The target was nitroreductase from Clostridium.

Target sequence: MAKEEYKRMKDKVEVVLKNYPYYLIALENPEKIEDDYKRIVNAINYVYERLDTTSKRIVDMLYYRDDWEARDIQKELMIDKNKFYDKKKKALDKFIIVLDNIC

Starting minibinder sequence: QKKAKKSRKRRLRRRLKRLKRELEFAYKVLFEALMSAIKKGKFSKRSIKAIKRILKIIQKLIQMYFKSLAELKN

The two are predicted to dock like this:
């Protein structure tokens, strides 16, 4: 039950993170801004700014760019599988906490 | 070496596809901003500023697209 709720929240947050570049573009037109986009972007920026360099790169490559696969990220950053997934999980958990009240 | 080059090319193709989608969306946002200004009958300072910022984003996305295209050929 808690596991299923966590997974639903995780999946939703991952979609939101992949859409971050689109939210930034949409916010440049102030006459058609969705009320939630500014709050979402501010929340994402708050968490991202507090991540270490490696975790920032993981979020960039996996979500913002959405063009890297996990194995290739691990090779590029020269980190093993355990460290990669640990940093990914810790970052996502922070995004989930901050975005839970908005999404 | 062959596997790394193949993986890099696949990644660059995905990047081009993603940049194309972002460009299409930015063009849509630009069109909406222009049509809103046309319907109002005048270009306010706020509208002009927004259009300029959207155009700068489009220019940056185009630059990133051609950079990635050039990298794909190498």

All structures and binding outcomes here were computed, and none was measured in an experiment.

## Arginine 18 to lysine

In the binder's first helix, Arg18 hydrogen-bonded to the backbone of target Lys18 and Tyr64 and formed a salt bridge with target Asp66. With lysine introduced, predicted binding stayed about the same, and the starting design remained the incumbent. Lysine kept the Tyr64 bond and rested against target Tyr22, which may have offset the contacts it gave up.

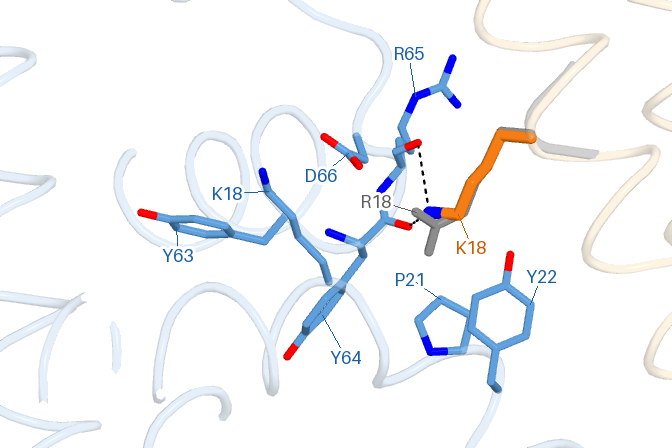
Binder arginine 18 (gray) to lysine (orange), with target residues including Lys18, Tyr22, Tyr64 and Asp66 in blue. Here and below, any dashes link polar atoms that lie close in one sampled model; the text goes by what most predictions agree on, which may be fewer bonds.

## Arginine 18 to valine

This replacement put a short, branched side chain where binder Arg18 had reached the target backbone and Asp66. In simulations of the complex, the variant was predicted to bind far less favorably than the incumbent. No reliable pose emerged, possibly because valine lacks the reach and charged tip that arginine and lysine share.

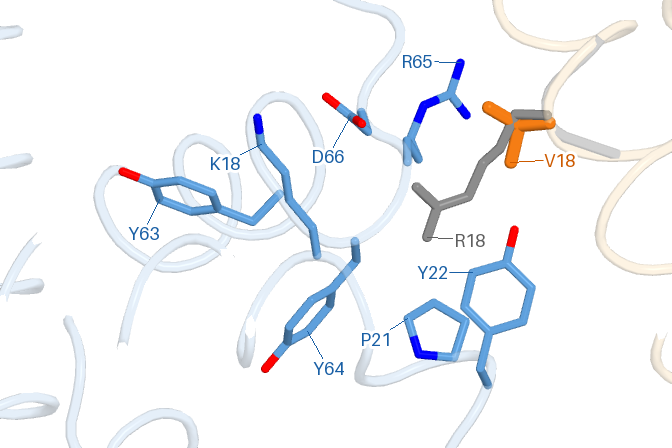
Binder arginine 18 to valine, overlaid on the incumbent's pose near target Lys18, Tyr64 and Asp66.

## Arginine 11 to lysine

Binder Arg11, earlier in the first helix, lay against target loop residues Asp67 and Trp68. The takeaway for lysine was that predicted binding deteriorated sharply. The variant could not be placed with confidence, so contacts offered no explanation, but positive charge alone seemed insufficient here.

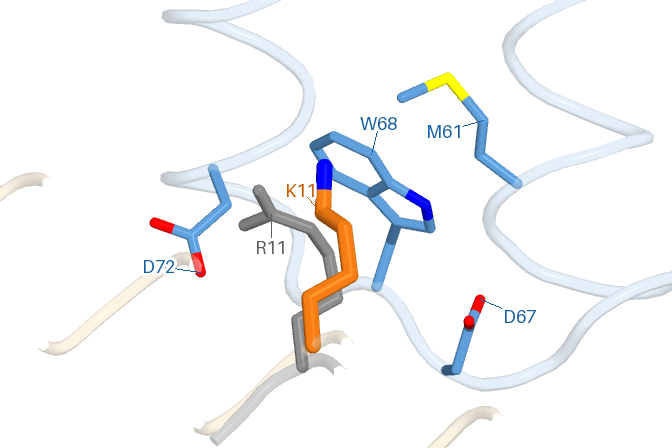
Binder arginine 11 to lysine, overlaid on the incumbent's pose near target Asp67, Trp68 and Asp72.

## Glutamate 32 to aspartate

Glu32 in the binder's first helix only grazed target Asn29 and Lys32. Against the incumbent, the aspartate variant was computed to bind better, and it became the new incumbent.

The shorter side chain formed a salt bridge with target Lys32, suggesting a better-placed carboxylate. Elsewhere, binder Arg14 and Arg18 gained hydrogen bonds to the target backbone at Asp67 and Tyr63, respectively, and binder Arg15 paired with target Asp66. Binder Arg11 and Arg14 stopped packing against target Asp67, and Arg14 lost its salt bridge to target Glu69.

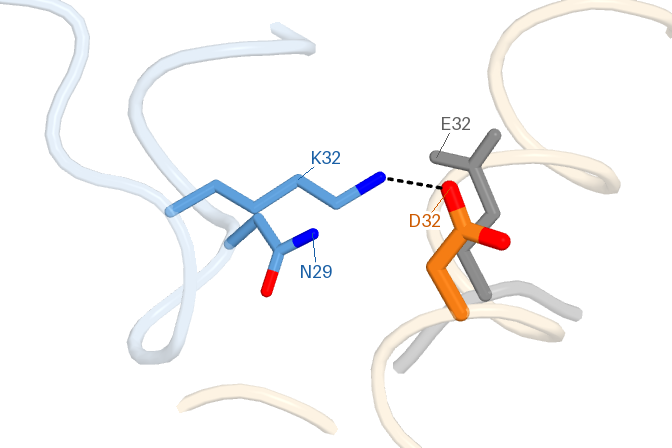
Binder glutamate 32 to aspartate, beside target Asn29 and Lys32.

## Arginine 18 to lysine alongside Asp32

Binder Arg18 now bonded to the backbone of target Lys18 and Tyr63, leaned on target Arg65 and paired with target Asp67. Lysine was predicted to leave this binder far less able to bind. It made only glancing contacts, and binder Leu19 and Glu22 lost their packing against target Arg65. A replacement tolerated earlier had become costly, perhaps because the adjusted interface relied more on arginine's broad hydrogen-bonding group.

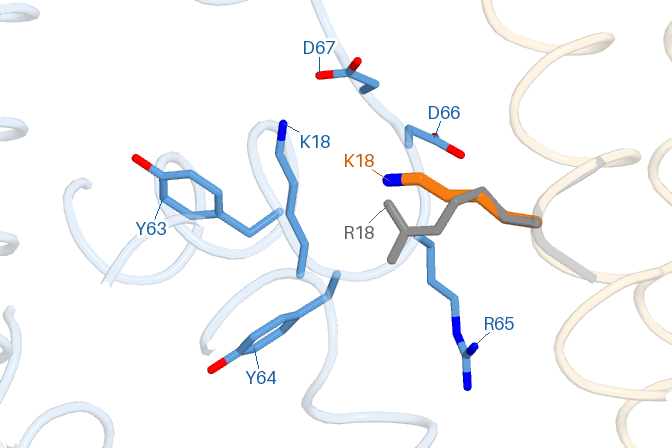
Binder arginine 18 to lysine, near target Lys18, Tyr63, Arg65 and Asp67.

## Aspartate 32 to lysine

Binder Asp32 held a salt bridge with target Lys32. When lysine reversed its charge, modelled binding became much looser. The new residue merely brushed target Asn29, probably disfavored by the like charge of target Lys32. Binder Arg11, Arg14 and Arg15 gained packing on target Asp67 but lost their respective polar links to target Asp72, Asp67 and Asp66.

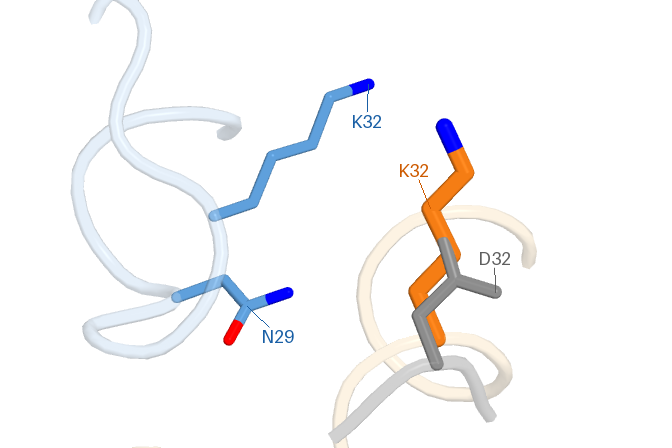
Binder aspartate 32 to lysine, beside target Asn29 and Lys32.

## Arginine 46 to phenylalanine

Arg46, in the binder's second helix, rested on target Pro30. Simulations predicted that the phenylalanine variant would bind much less favorably than the incumbent, and its position on the target was uncertain. Aromatic rings often stack well on proline, but this site may have needed a flexible or charged side chain.

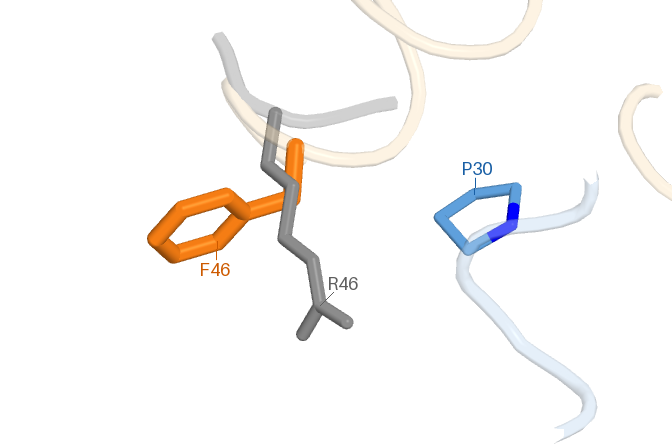
Binder arginine 46 to phenylalanine, overlaid on the incumbent's pose beside target Pro30.

## Alanine 50 to tyrosine

One helical turn along, binder Ala50 also touched target Pro30. For tyrosine, the upshot was a steep decline in predicted binding. The ring contacted target Glu28, Asn29 and Pro30, and the residue hydrogen-bonded to the backbone of target Ile25. However, binder Arg53 and Ile54 lost packing against target Glu28, as did binder Val29 against target Asn29. The added bulk likely won its contacts by displacing its neighbors.

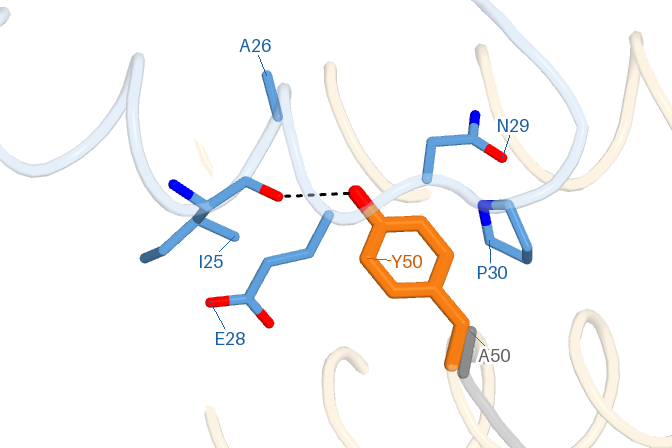
Binder alanine 50 to tyrosine near target Ile25, Glu28, Asn29 and Pro30, with the incumbent overlaid on the new pose.

## Arginine 21 to isoleucine

Arg21 in the binder's first helix made only faint contact with target Tyr22. Compared with the incumbent, the isoleucine variant came out far worse in computed binding. It had no dependable pose, and the arginine's marginal contact did not explain so large a loss.

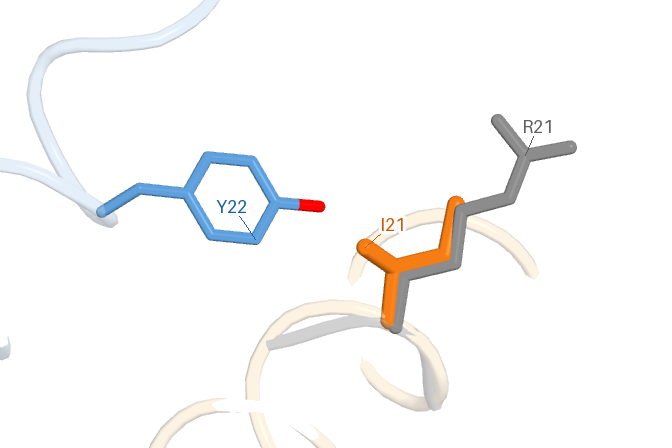
Binder arginine 21 to isoleucine, overlaid on the incumbent's pose beside target Tyr22.

## Arginine 11 to asparagine

In the incumbent, binder Arg11 lay against target Trp68 and formed a salt bridge with target Asp72. Asparagine was expected to leave the binder less able to bind. It preserved the Trp68 contact but lost the salt bridge, while binder Arg14 regained its pairing with target Glu69. Together with the lysine result, this suggested that arginine's shape and reach mattered, beyond its charge.

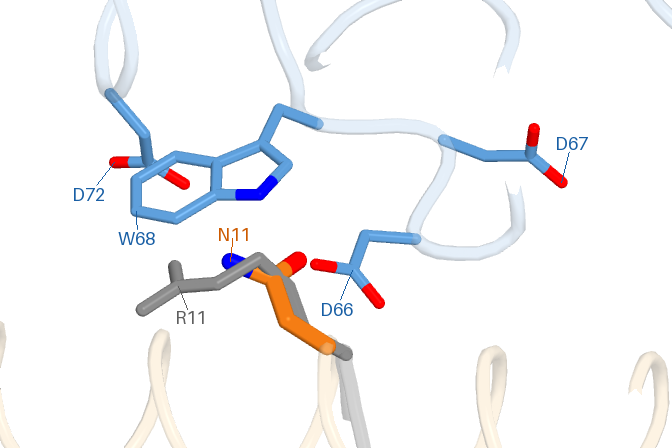
Binder arginine 11 to asparagine, near target Asp67, Trp68 and Asp72.

## Arginine 53 to histidine

From the second helix, binder Arg53 both packed against target Glu28 and paired with its charge. Introducing histidine gave much looser predicted binding. Only a hydrogen bond joined it to Glu28, probably a poor substitute because histidine is shorter and mostly neutral. Binder Arg18 also lost its bond to the target Tyr63 backbone, and binder Val29 its packing on target Asn29.

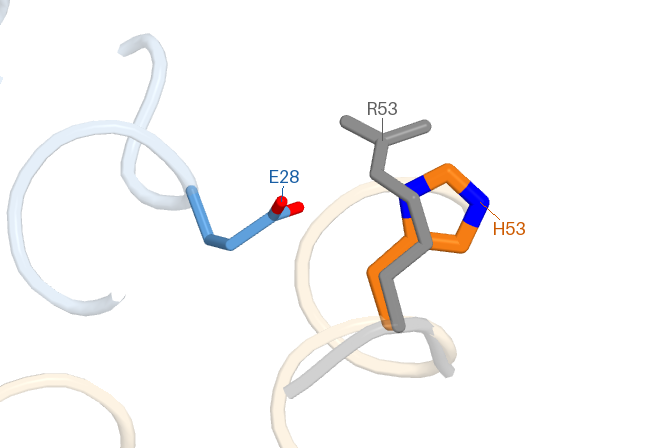
Binder arginine 53 to histidine, beside target Glu28.

## Arginine 15 to leucine

Binder Arg15, in the first helix, formed a salt bridge with target Asp66. In the simulated complex, the leucine variant was computed to bind far less favorably than the incumbent. Leucine settled against target Arg65, while binder Arg18 lost its links to target Tyr63 and Asp67, and binder Val29 came off target Asn29. Removing a positive charge facing this acidic loop seemed to unsettle the surrounding polar network.

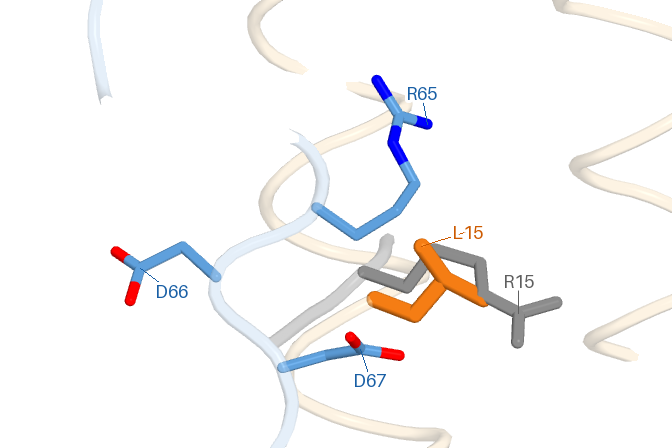
Binder arginine 15 to leucine, near target Arg65, Asp66 and Asp67.

## Glutamate 22 to arginine

Midway along the first helix, binder Glu22 lay against target Pro21, Tyr22 and Arg65, forming a salt bridge with the last. The verdict for arginine was that modelled binding deteriorated severely. No trustworthy pose was found, though repulsion from target Arg65 and crowding by the longer side chain were plausible causes.

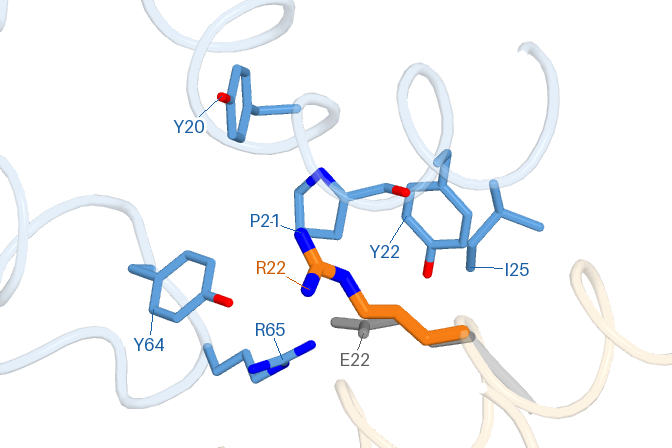
Binder glutamate 22 to arginine, overlaid on the incumbent's pose near target Pro21, Tyr22 and Arg65.

## Phenylalanine 25 to lysine

Phe25 in the binder's first helix covered Tyr22, Ile25 and Ala26 on a target helix. Set against the incumbent, the lysine variant was predicted to bind far worse. Its placement was unresolved, but putting a charge on this largely nonpolar patch would likely have sacrificed hydrophobic packing.

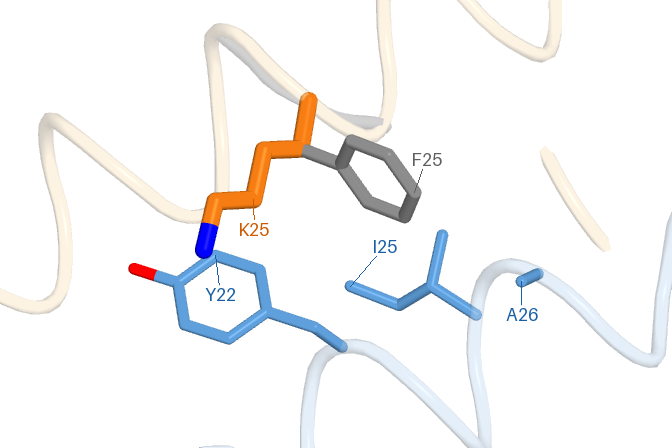
Binder phenylalanine 25 to lysine, overlaid on the incumbent's pose near target Tyr22, Ile25 and Ala26.

## Valine 29 to histidine

A turn further on, binder Val29 sat against target Ile25 and Asn29. Histidine was predicted to leave the binder much less able to bind. The modelled arrangement was unreliable, although a larger, more polar ring may have fitted poorly where compact valine had sat.

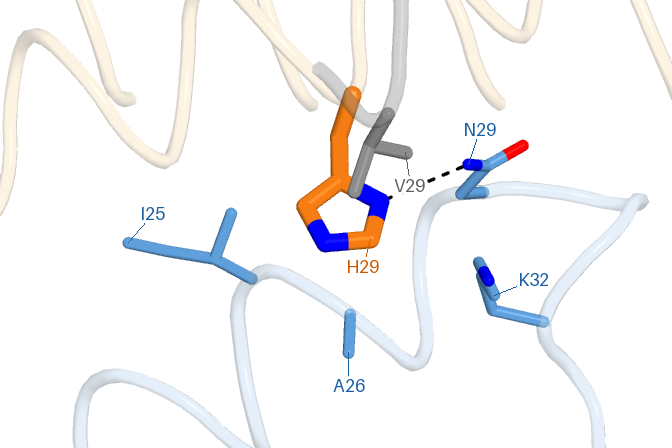
Binder valine 29 to histidine, near target Ile25, Ala26, Asn29 and Lys32.

## Glutamate 22 to leucine

This replacement removed the charge of binder Glu22, which paired with target Arg65 and also touched target Pro21 and Tyr22. With leucine in place, predicted binding tightened, and the variant became the incumbent, carrying Asp32 with it.

Leucine kept the Pro21 and Tyr22 contacts and let go of Arg65. A nonpolar side chain probably suited those rings well enough to outweigh the lost salt bridge. Binder Arg11 and Arg14 gained packing on target Asp67, and Arg14 also on target Glu69. Binder Arg15 and Arg18 lost their respective salt bridges to target Asp66 and Asp67, and binder Leu19 came off target Arg65.

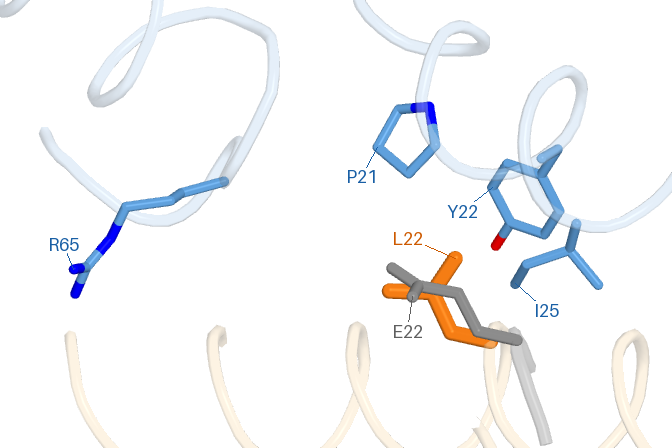
Binder glutamate 22 to leucine, near target Pro21, Tyr22, Ile25 and Arg65.

## Aspartate 32 to alanine

Binder Asp32 now lay against target Lys32 as well as pairing with its charge. In simulations, the alanine variant was predicted to bind less favorably than the incumbent. Alanine scarcely reached target Asn29. Binder Val29, Ala33 and Ser36 gained contacts with target Asn29, Pro30 and Glu31, respectively, but these apparently did not make up for the salt bridge.

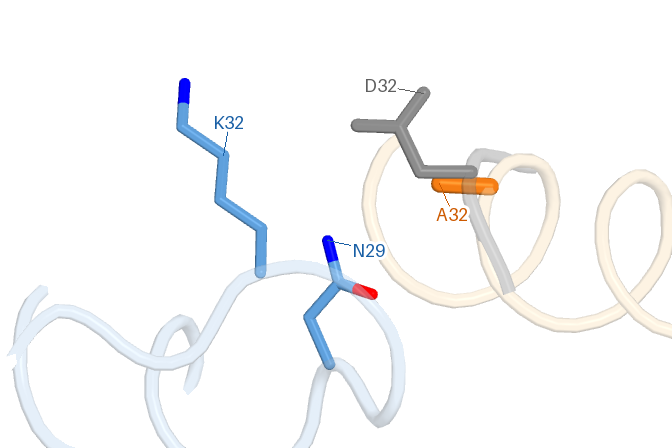
Binder aspartate 32 to alanine, beside target Asn29 and Lys32.

## Phenylalanine 25 to valine

Binder Phe25 still spanned target Tyr22, Ile25 and Ala26. The takeaway for valine was that computed binding deteriorated. It touched target Tyr22 and Ile25 but missed Ala26, suggesting that it was too small to cover the patch. Binder Arg21, Leu22 and Val29 picked up packing on target Tyr22, Ile25 and Glu28, respectively, while binder Ala26 lost its packing on target Ile25.

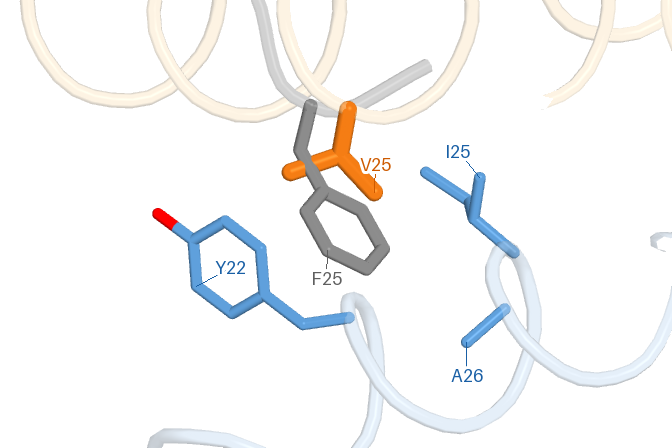
Binder phenylalanine 25 to valine, beside target Tyr22, Ile25 and Ala26.

## Phenylalanine 25 to isoleucine

Here a somewhat larger branched residue replaced the binder ring that covered target Tyr22, Ile25 and Ala26. Relative to the incumbent, predicted binding was far worse. Isoleucine also missed target Ala26. Binder Arg14 traded packing on target Glu69 for polar bonds to target Asp66, binder Arg18 switched a hydrogen bond from target Tyr63 to Tyr22, and binder Arg11 lost its salt bridge to target Asp72. Hydrophobicity alone again seemed insufficient, though the local contacts did not explain why isoleucine cost more than valine.

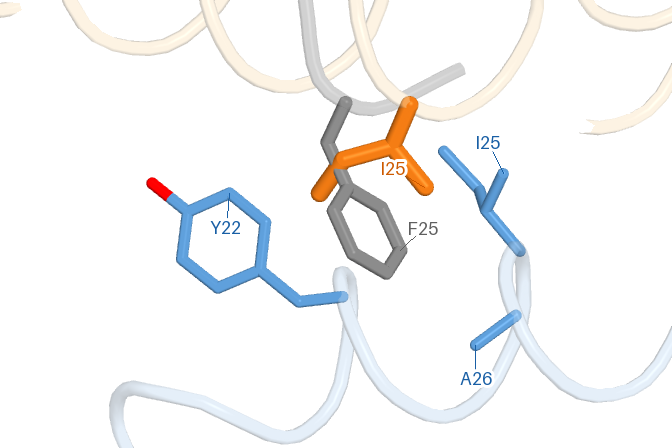
Binder phenylalanine 25 to isoleucine, beside target Tyr22, Ile25 and Ala26.

## The final design and what the predictions favored

The best design carried glutamate 22 to leucine and glutamate 32 to aspartate. It was predicted to bind far better than the start, with a confidently modelled interface.

Final sequence: QKKAKKSRKRRLRRRLKRLKRLLEFAYKVLFDALMSAIKKGKFSKRSIKAIKRILKIIQKLIQMYFKSLAELKN

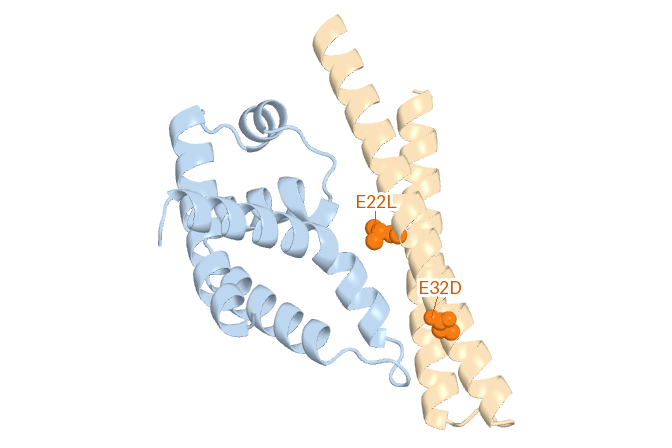
The whole final complex, with the target pale blue, the binder pale orange and the replaced side chains, Leu22 and Asp32, as orange spheres.

Over the target's helical patch of Pro21, Tyr22, Ile25 and Ala26, the predictions favored a nonpolar binder face of Leu22, Phe25, Ala26 and Val29. Phenylalanine outperformed both branched residues tried at position 25. Positive charge at 22 or 25 and histidine at 29 were strongly disfavored.

Along the target stretch from Tyr63 to Asp72, with its acidic side chains and accessible backbone, they favored arginine at binder positions 11, 15 and 18. Lysine was an unreliable substitute, tolerated at 18 only in the starting design. Binder Ser7, Arg10 and Arg14 also contacted this stretch but were never varied.

Around target Glu28 to Lys32, they favored matched charges and little added bulk. Binder position 32 did best as aspartate facing target Lys32, and position 53 as arginine facing target Glu28, while the untested binder Lys40 paired with target Glu31. Beside target Pro30, binder Arg46 and the small Ala50 were preferred to the aromatic replacements tried.

The predictions also favored keeping binder Arg21 over isoleucine, so a residue with little target contact was not necessarily safe to replace.